# Shaping a minibinder against molybdenum cofactor guanylyltransferase

Target, molybdenum cofactor guanylyltransferase: MTAFTGVILAGGQGSRMGGQDKGLLIMRGEPLYQHVLQRLRPQVDIVLISANRNIDHYQLSGCQVVTDSIKDYPGPLAGMLSGLRNSPTEWVVFCACDTPNIPGDLVARLWQQRNNALVVWVKSSQRDHPTLALMNKAIADDLEAWLMRGERRLMQFMREHGGHSVSFSDPESAFSNINTPDDLVEQEKS

Starting binder, 65 residues: QSAELRLLASIFDRMSPEQRQAFREFRDRMYERQARPGSPPSEADRDEQLAFARALRAEVDAEEQ

Modelled complex:
């Protein structure tokens, strides 16, 4: 039975939310990242949180918090590298903190459809969701080299390492990101 | 990198199904203890987690003999 580490990516910028930490925005009485945690925790053996600010707040979850070794790098790649390096398991699933409605069988479907690839990501009916991804630790050195060259394109990295998408027929709302105050209002109607 | 995560990394692929279940049950108890907002994890909670990982490694290593 394959062991999995889940990594919640909470290091993203919150520019649409005025620079605030998006993972700590309150939705239905709980921080946004907690909604992701509640859905991810049953699917994995251990959860880490990738964050570079508000570390004390994220530690309230009881999850270990990992920080980027590469400072001020835009986008999710530095947090993914930190997750791979700190994972106690070979297989790691990443979830952005702004996807609070992920399916309860996300990891199982990514695993079953990986077709021997070391990296796969979610594709919904409408688009790719590269921050919802399954990766093997074996690609960590390649990811680090990618970052050191200044490369930033996550999907290009994944494709160049034999990765492919996995199609999810779930309603698009399962993969909706919370980016603006209006998005929070819409989620509270659910 | 935390000492707990390094210990777990050294044994995760070698755990029996029973040992893996014991780890998951310990994890769930720690999450339930910390489910109430506003109660930060204590130093004792972190010590307990490390002690559990150490004991689990000793058990895994002993069963490989």
């Amino acid at each position: 039975m394959t062991a999995f580490t889940g990594v919640i990516l909470a290091g993203g910028q919150g520019s649409r939310m005025g620079g605030q930490d998006k993972g700590l925005l309150i939705m239905r009485g709980e921080p946004l990242y907690q909604h992701v945690l509640q859905r991810l925790r049953p699917q994995v053996d251990i959860v880490l949180i990738s964050a570079n600010r508000n570390i004390d707040h994220y530690q309230l979850s009881g999850c270990q918090v990992v920080t980027d070794s590469i400072k001020d790098y835009p986008g999710p790649l530095a947090g993914m590298l930190s997750g791979l390096r700190n994972s106690p398991t070979e297989w790691v699933v990443f979830c952005a903190c702004d996807t609070p409605n992920i399916p309860g069988d996300l990891v199982a479907r990514l695993w079953q459809q990986r077709n021997n690839a070391l990296v796969v990501w979610v594709k919904s009916s409408q688009r790719d969701h590269p921050t919802l991804a399954l990766m093997n630790k074996a690609i960590a050195d390649d990811l680090e080299a990618w970052l050191m060259r200044g490369e930033r394109r996550l999907m290009q990295f994944m494709r160049e390492h034999g990765g492919h998408s996995v199609s999810f027929s779930d309603p698009e709302s399962a993969f909706s990101n919370i980016n603006t105050p209006d998005d929070l209002v819409e989620q509270e109607k659910s | 990198q935390s000492a707990e995560l390094r210990l777990l990394a050294s044994i995760f692929d070698r755990m029996s199904p029973e040992q893996r279940q014991a780890f998951r049950e310990f994890r769930d108890r720690m999450y339930e203890r910390q489910a109430r907002p506003g109660s930060p994890p204590s130093e004792a909670d972190r010590d307990e987690q490390l002690a559990f990982a150490r004991a689990l490694r000793a058990e895994v290593d002993a069963e490989e003999q």

## The site

The binder's first helix lies against target Leu48, Gln64 and Pro88. Its second runs past target Asp45 and Arg41 toward Gly62, and the following loop reaches target Gln59 and Leu60.

All structures, and all verdicts on binding, come from computation rather than experiment. Each round mutates the working design, the best so far, and is compared with it.

## Around target Asn86 and Asp45

Round 1. Binder Gln1 rests against target Asn86. With Gln1 to Met, does the binder hold on any differently?

Result: Yes, it is predicted to hold better, and Met1 is kept. It still touches Asn86 and adds a hydrogen bond through its own backbone. Binder Arg24 also settles against target Asp45, while Phe12 leaves target Ala3. A backbone bond needs no particular side chain, so the benefit may lie in positioning.

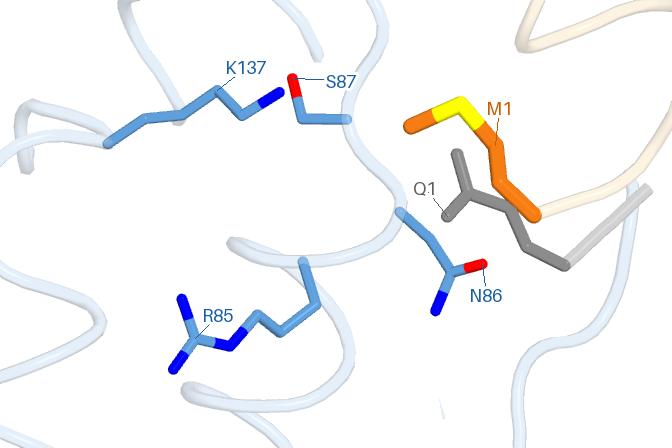
Gln1 to Met near target Asn86, with the old side chain gray, the new one orange and target residues blue. Each close-up shows one of several predicted models, with close polar atoms joined by dashes; a bond that most other predictions lack is treated as absent in the text.

Round 2. Binder Ala9 touches target Pro88, Arg24 forms a salt bridge with target Asp45, and Arg27 hydrogen-bonds to the target backbone at Arg41, Val44 and Asp45. In brief, what follows from Ala9 to Gln, Arg24 to Leu and Arg27 to Lys?

Result: A steep predicted decline, with no reliable binding pose. Leucine cannot form a salt bridge, and lysine offers fewer hydrogen-bond donors than arginine, but the blame cannot be divided.

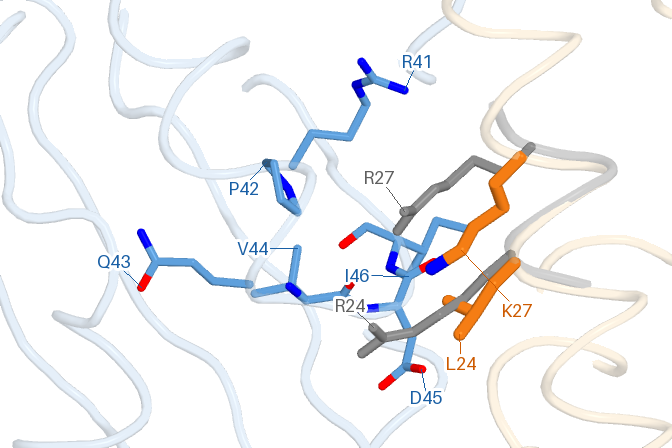
Arg24 to Leu and Arg27 to Lys, overlaid on the earlier pose beside target Arg41 through Ile46.

## Target Arg41, Leu60 and Gly62

Round 3. Binder Gln34 touches target Gly62, Pro37 has no lasting contact, and Pro41 meets target Gln59 and Leu60. Do Gln34 to Val, Pro37 to Ser and Pro41 to Ala gain or lose affinity?

Result: They bring a large predicted gain and all carry forward. Val34 touches both Leu60 and Gly62. Ser37 and Ala41 make no steady contact, while binder Pro40 now reaches Gln59. Nonpolar valine plausibly suits Leu60, though removing the prolines may also let the loop settle.

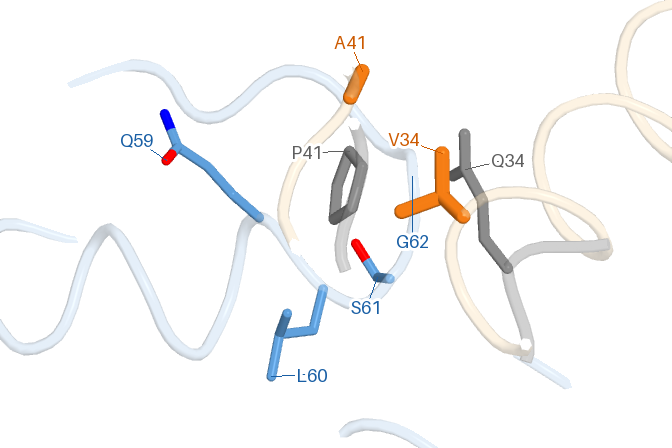
Gln34 to Val and Pro41 to Ala beside target Gln59 through Gly62.

Round 4. Binder Glu32 and Gln49 have no stable target partners, and Ser39 grazes target Leu60. Do Glu32 to Asp, Ser39 to Gln and Gln49 to Arg change the hold?

Result: Yes, the modelled hold improves, and all three join the working design. Asp32 forms a salt bridge with target Arg41, which binder Asp28 now touches too. Arg49 hydrogen-bonds to the backbone of target Gly62, while Gln39 still only grazes Leu60. The new polar links may share the credit.

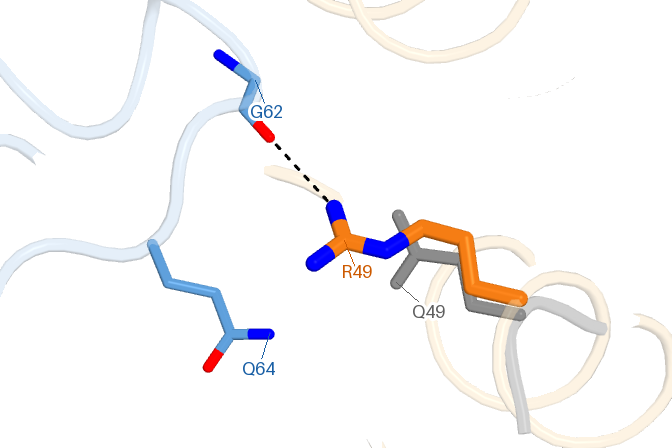
Gln49 to Arg near target Gly62 and Gln64.

## Between target Asp45 and Pro88

Round 5. Binder Met1 bonds to target Asn86, Ala9 touches target Pro88, and Arg24 pairs with target Asp45. What is the effect of Met1 to His, Ala9 to Val and Arg24 to Lys?

Result: A large computed decline, with no trustworthy pose. Lysine preserves the charge, yet that does not save this combination. Its different geometry, crowding by valine or the new histidine could each contribute.

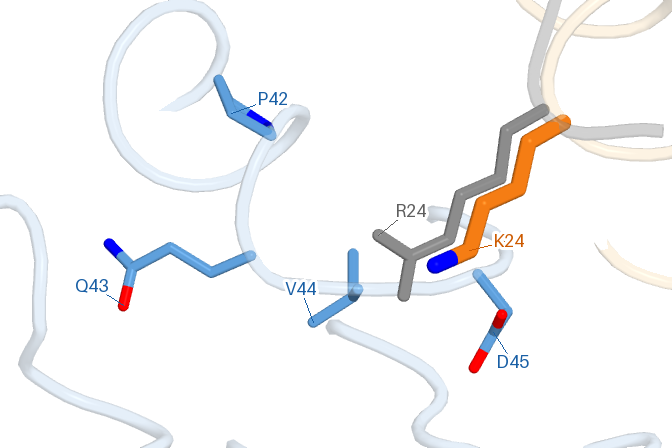
Arg24 to Lys beside target Pro42 through Asp45.

Round 6. Binder Phe12 lies against target Ala3, Asp45, Pro88 and Thr89, while Arg24 and Arg27 engage Asp45 and the nearby backbone. Does affinity rise or fall with Phe12 to His, Arg24 to Val and Arg27 to Ile?

Result: It is predicted to fall sharply, and no dependable pose emerges. Valine and isoleucine cannot replace the arginines' polar bonds, a likely cause, though histidine's share is unknown.

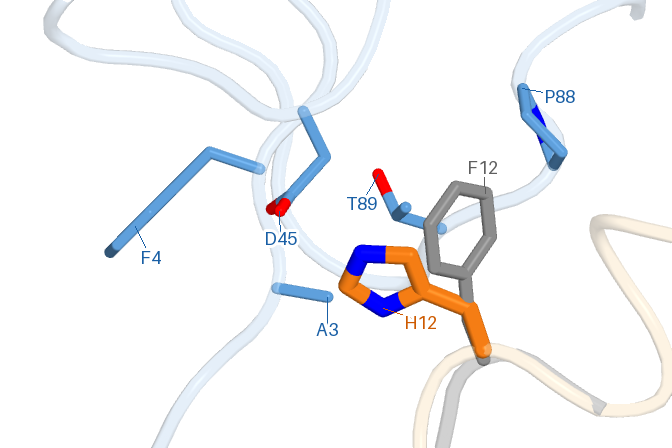
Phe12 to His, overlaid on the earlier pose near target Ala3, Asp45, Pro88 and Thr89.

Round 7. Binder Ala9 meets target Pro88, and Asp32 pairs with target Arg41. Binder Arg20 pairs with target Asp45 and bonds to the backbone of target Met1 and Thr2. Is the hold different with Ala9 to Leu, Arg20 to Gln and Asp32 to Trp?

Result: Yes, it is predicted to be far weaker, without a credible pose. Both replaced charges served salt bridges, and leucine adds bulk by Pro88. Any of these changes could matter.

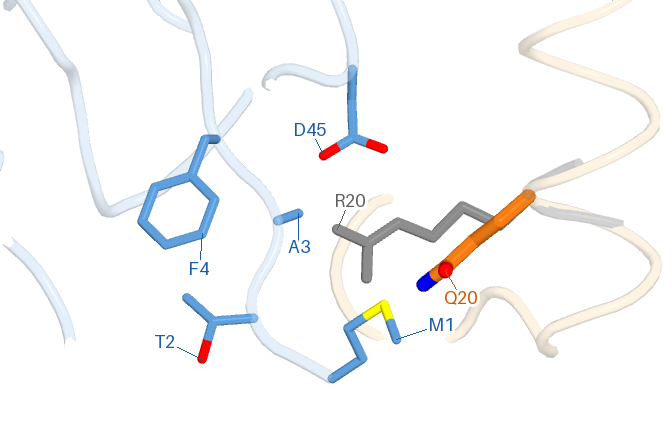
Arg20 to Gln, overlaid on the earlier pose near target Met1 through Phe4 and Asp45.

Round 8. Binder Phe12 spans target Ala3, Asp45, Pro88 and Thr89. What does Phe12 to Met do to binding?

Result: Little, by prediction, so Phe12 stays. Methionine reaches the same partners, and binder Phe23 gains contact with Asp45. An aromatic ring appears unnecessary here.

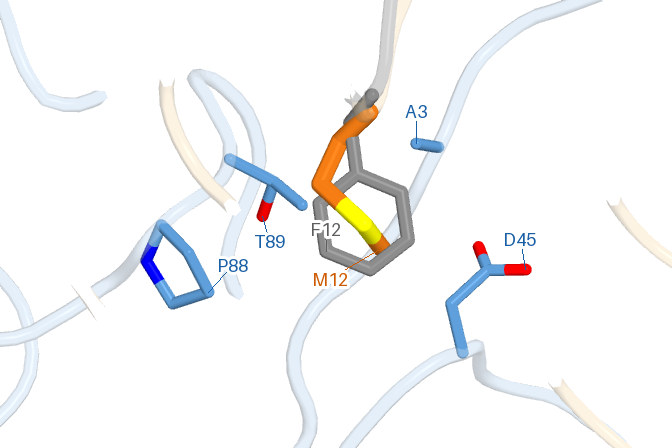
Phe12 to Met among target Ala3, Asp45, Pro88 and Thr89.

Round 9. Binder Glu25, on the second helix, makes no regular target contact. Does Glu25 to Arg gain or lose affinity?

Result: Neither, as modelled, and it is not kept. Arginine finds no partner either, which probably explains why reversing the charge matters so little.

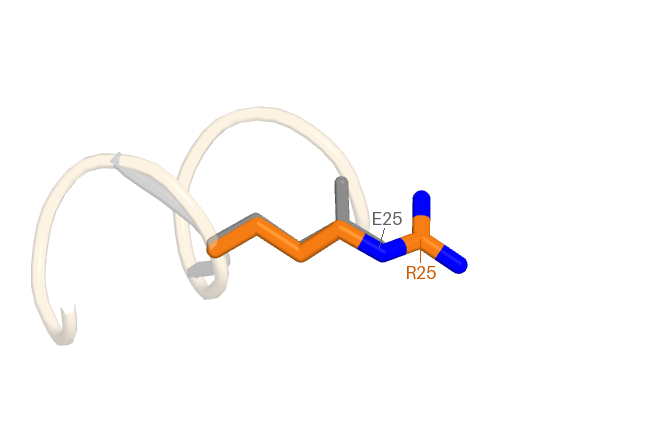
Glu25 to Arg, with no target residue close enough to draw.

## Target Ile46, Leu48 and their neighbors

Round 10. Binder Leu5 nestles against target Leu48, Gln64 and Pro88. Arg20 and Arg27 engage target Asp45 and the target backbone. Do Leu5 to Ile, Arg20 to Ile and Arg27 to Asn alter the hold?

Result: Yes, the predicted hold is much weaker. Ile5 retains only Pro88, Ile20 merely brushes target Met1 and Asp45, and Asn27 keeps only the bond to the Asp45 backbone. Binder Asp28, Val34 and Arg49 lose contacts too, suggesting that the combination loosens the wider interface.

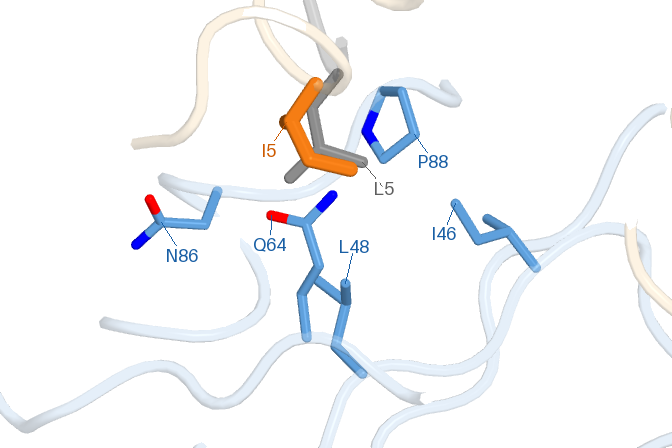
Leu5 to Ile near target Ile46, Leu48, Gln64 and Pro88.

Round 11. Binder Leu8 lightly touches target Ile46 and Pro88. What is the consequence of Leu8 to Ile?

Result: A large predicted decline. Ile8 has no steady contact. Binder Leu5 trades target Leu48 and Pro88 for Ile46, binder Met1 reaches Pro88, and Arg24 no longer rests against target Asp45. Isoleucine branches closer to the backbone, which may shift how the first helix sits.

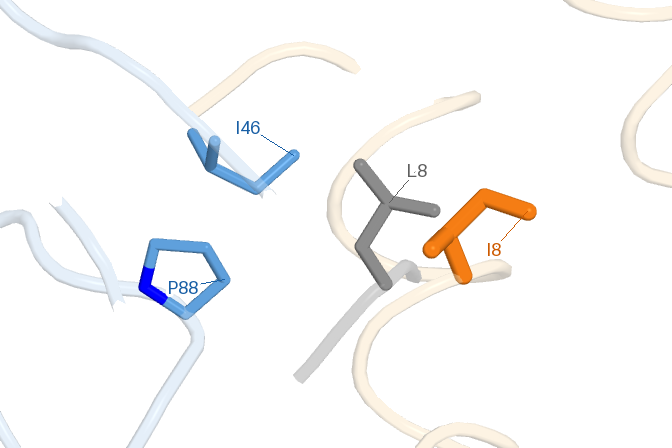
Leu8 to Ile beside target Ile46 and Pro88.

Round 12. Binder Ser2 hydrogen-bonds to target Gln64, Ala9 touches target Pro88, and Arg49 bonds to the backbone of target Gly62. Do Ser2 to Lys, Ala9 to Val and Arg49 to Pro raise or lower affinity?

Result: They lower predicted affinity greatly, leaving no convincing pose. Proline cannot supply arginine's bond and may distort the third helix. Larger residues at position 9 repeatedly accompany declines, but always alongside other mutations.

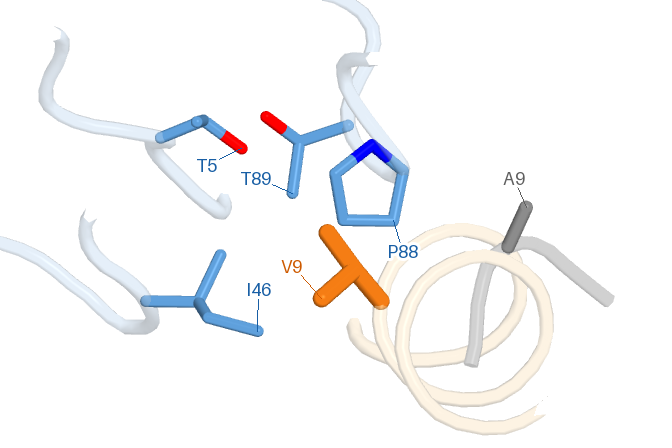
Ala9 to Val, overlaid on the earlier pose near target Thr5, Ile46, Pro88 and Thr89.

Round 13. Binder Phe12 covers target Ala3, Asp45, Pro88 and Thr89. Does Phe12 to Ala change the hold?

Result: Not really; predicted binding is similar, and Phe12 remains. Alanine only skims Ala3, Pro88 and Thr89, and binder Arg20 loses its bond to target Thr2. The ring's contacts apparently contribute little overall.

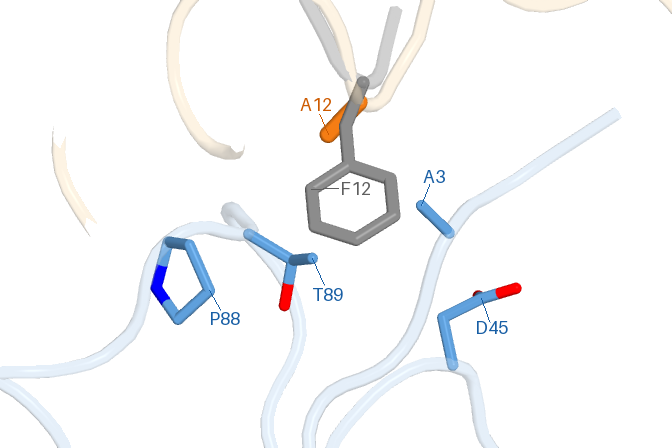
Phe12 to Ala near target Ala3, Asp45, Pro88 and Thr89.

Round 14. Binder Glu4 hydrogen-bonds to target Gln64, Phe23 leans on target Ile46, and Ala35 grazes target Leu60. What comes of Glu4 to Leu, Phe23 to Met and Ala35 to Phe?

Result: A severe computed decline, with no reliable pose. A lost hydrogen bond, altered packing at Ile46 and crowding near Leu60 are all possible causes.

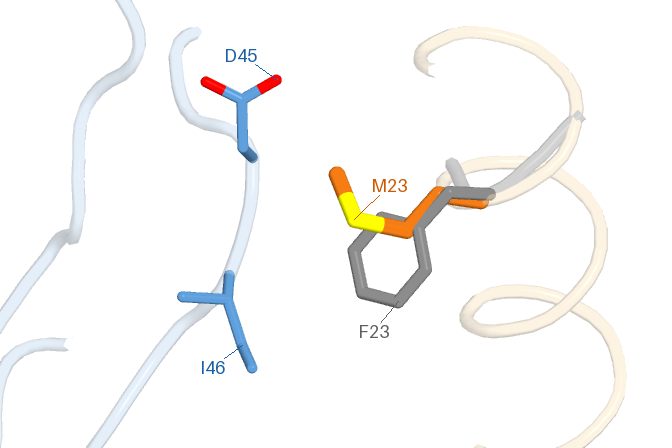
Phe23 to Met, overlaid on the earlier pose beside target Asp45 and Ile46.

Round 15. Binder Phe12 touches target Ala3, Asp45, Pro88 and Thr89, while Arg33 and Glu43 lack steady contacts. Do Phe12 to Met, Arg33 to Lys and Glu43 to Pro gain or lose affinity?

Result: Neither, by prediction, so the working design stands. Met12 keeps the same partners, and binder Phe23 again reaches Asp45. Lys33 and Pro43 remain unengaged, which likely explains their tolerance.

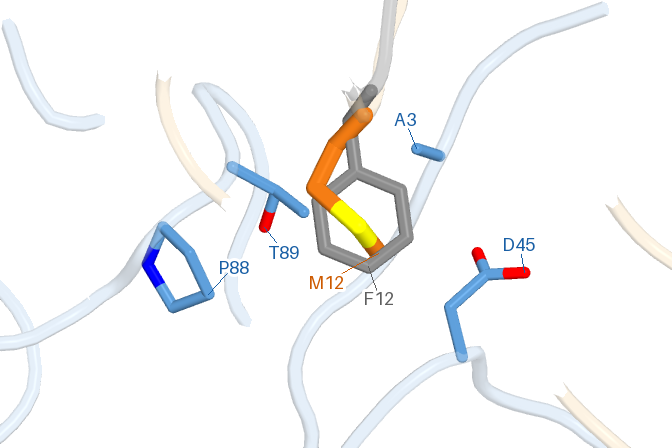
Phe12 to Met beside target Ala3, Asp45, Pro88 and Thr89.

## What this target wants

The best design comes from round 4 and combines Gln1 to Met, Glu32 to Asp, Gln34 to Val, Pro37 to Ser, Ser39 to Gln, Pro41 to Ala and Gln49 to Arg. It is predicted to bind far better than the start, with a confidently modelled interface.

Final binder: MSAELRLLASIFDRMSPEQRQAFREFRDRMYDRVARSGQPASEADRDERLAFARALRAEVDAEEQ

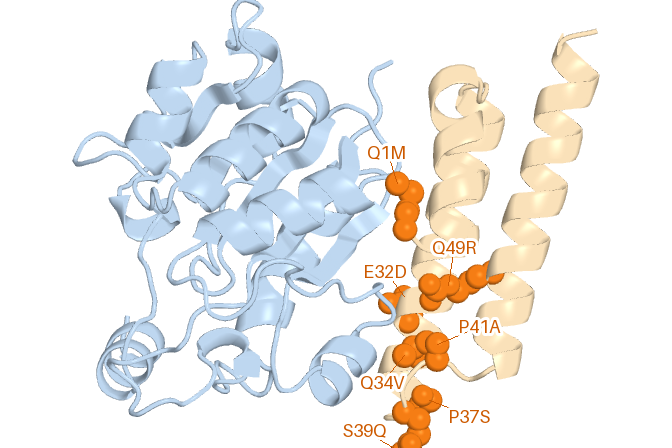
The final complex, with the target pale blue, the binder pale orange and side chains that differ from the start as orange spheres.

The predictions favor arginines at binder positions 20, 24 and 27, around target Asp45 and the nearby backbone. They also favor aspartates at 28 and 32 facing target Arg41, Arg49 reaching the target Gly62 backbone, and polar residues at 2 and 4 for target Gln64. Much of this rests on grouped mutations or modelled contacts, so individual contributions are uncertain.

Among nonpolar binder residues, the models favor Met1 by target Asn86, Leu5 and Leu8 with a small Ala9 near target Pro88, Phe23 on target Ile46, and Val34 by target Leu60. Position 12 accepts methionine or alanine, and positions 25, 33 and 43 tolerate the changes tried. The predictions argue against isoleucine at 8 and, less directly, against enlarging Ala9 or replacing the arginines around target Asp45.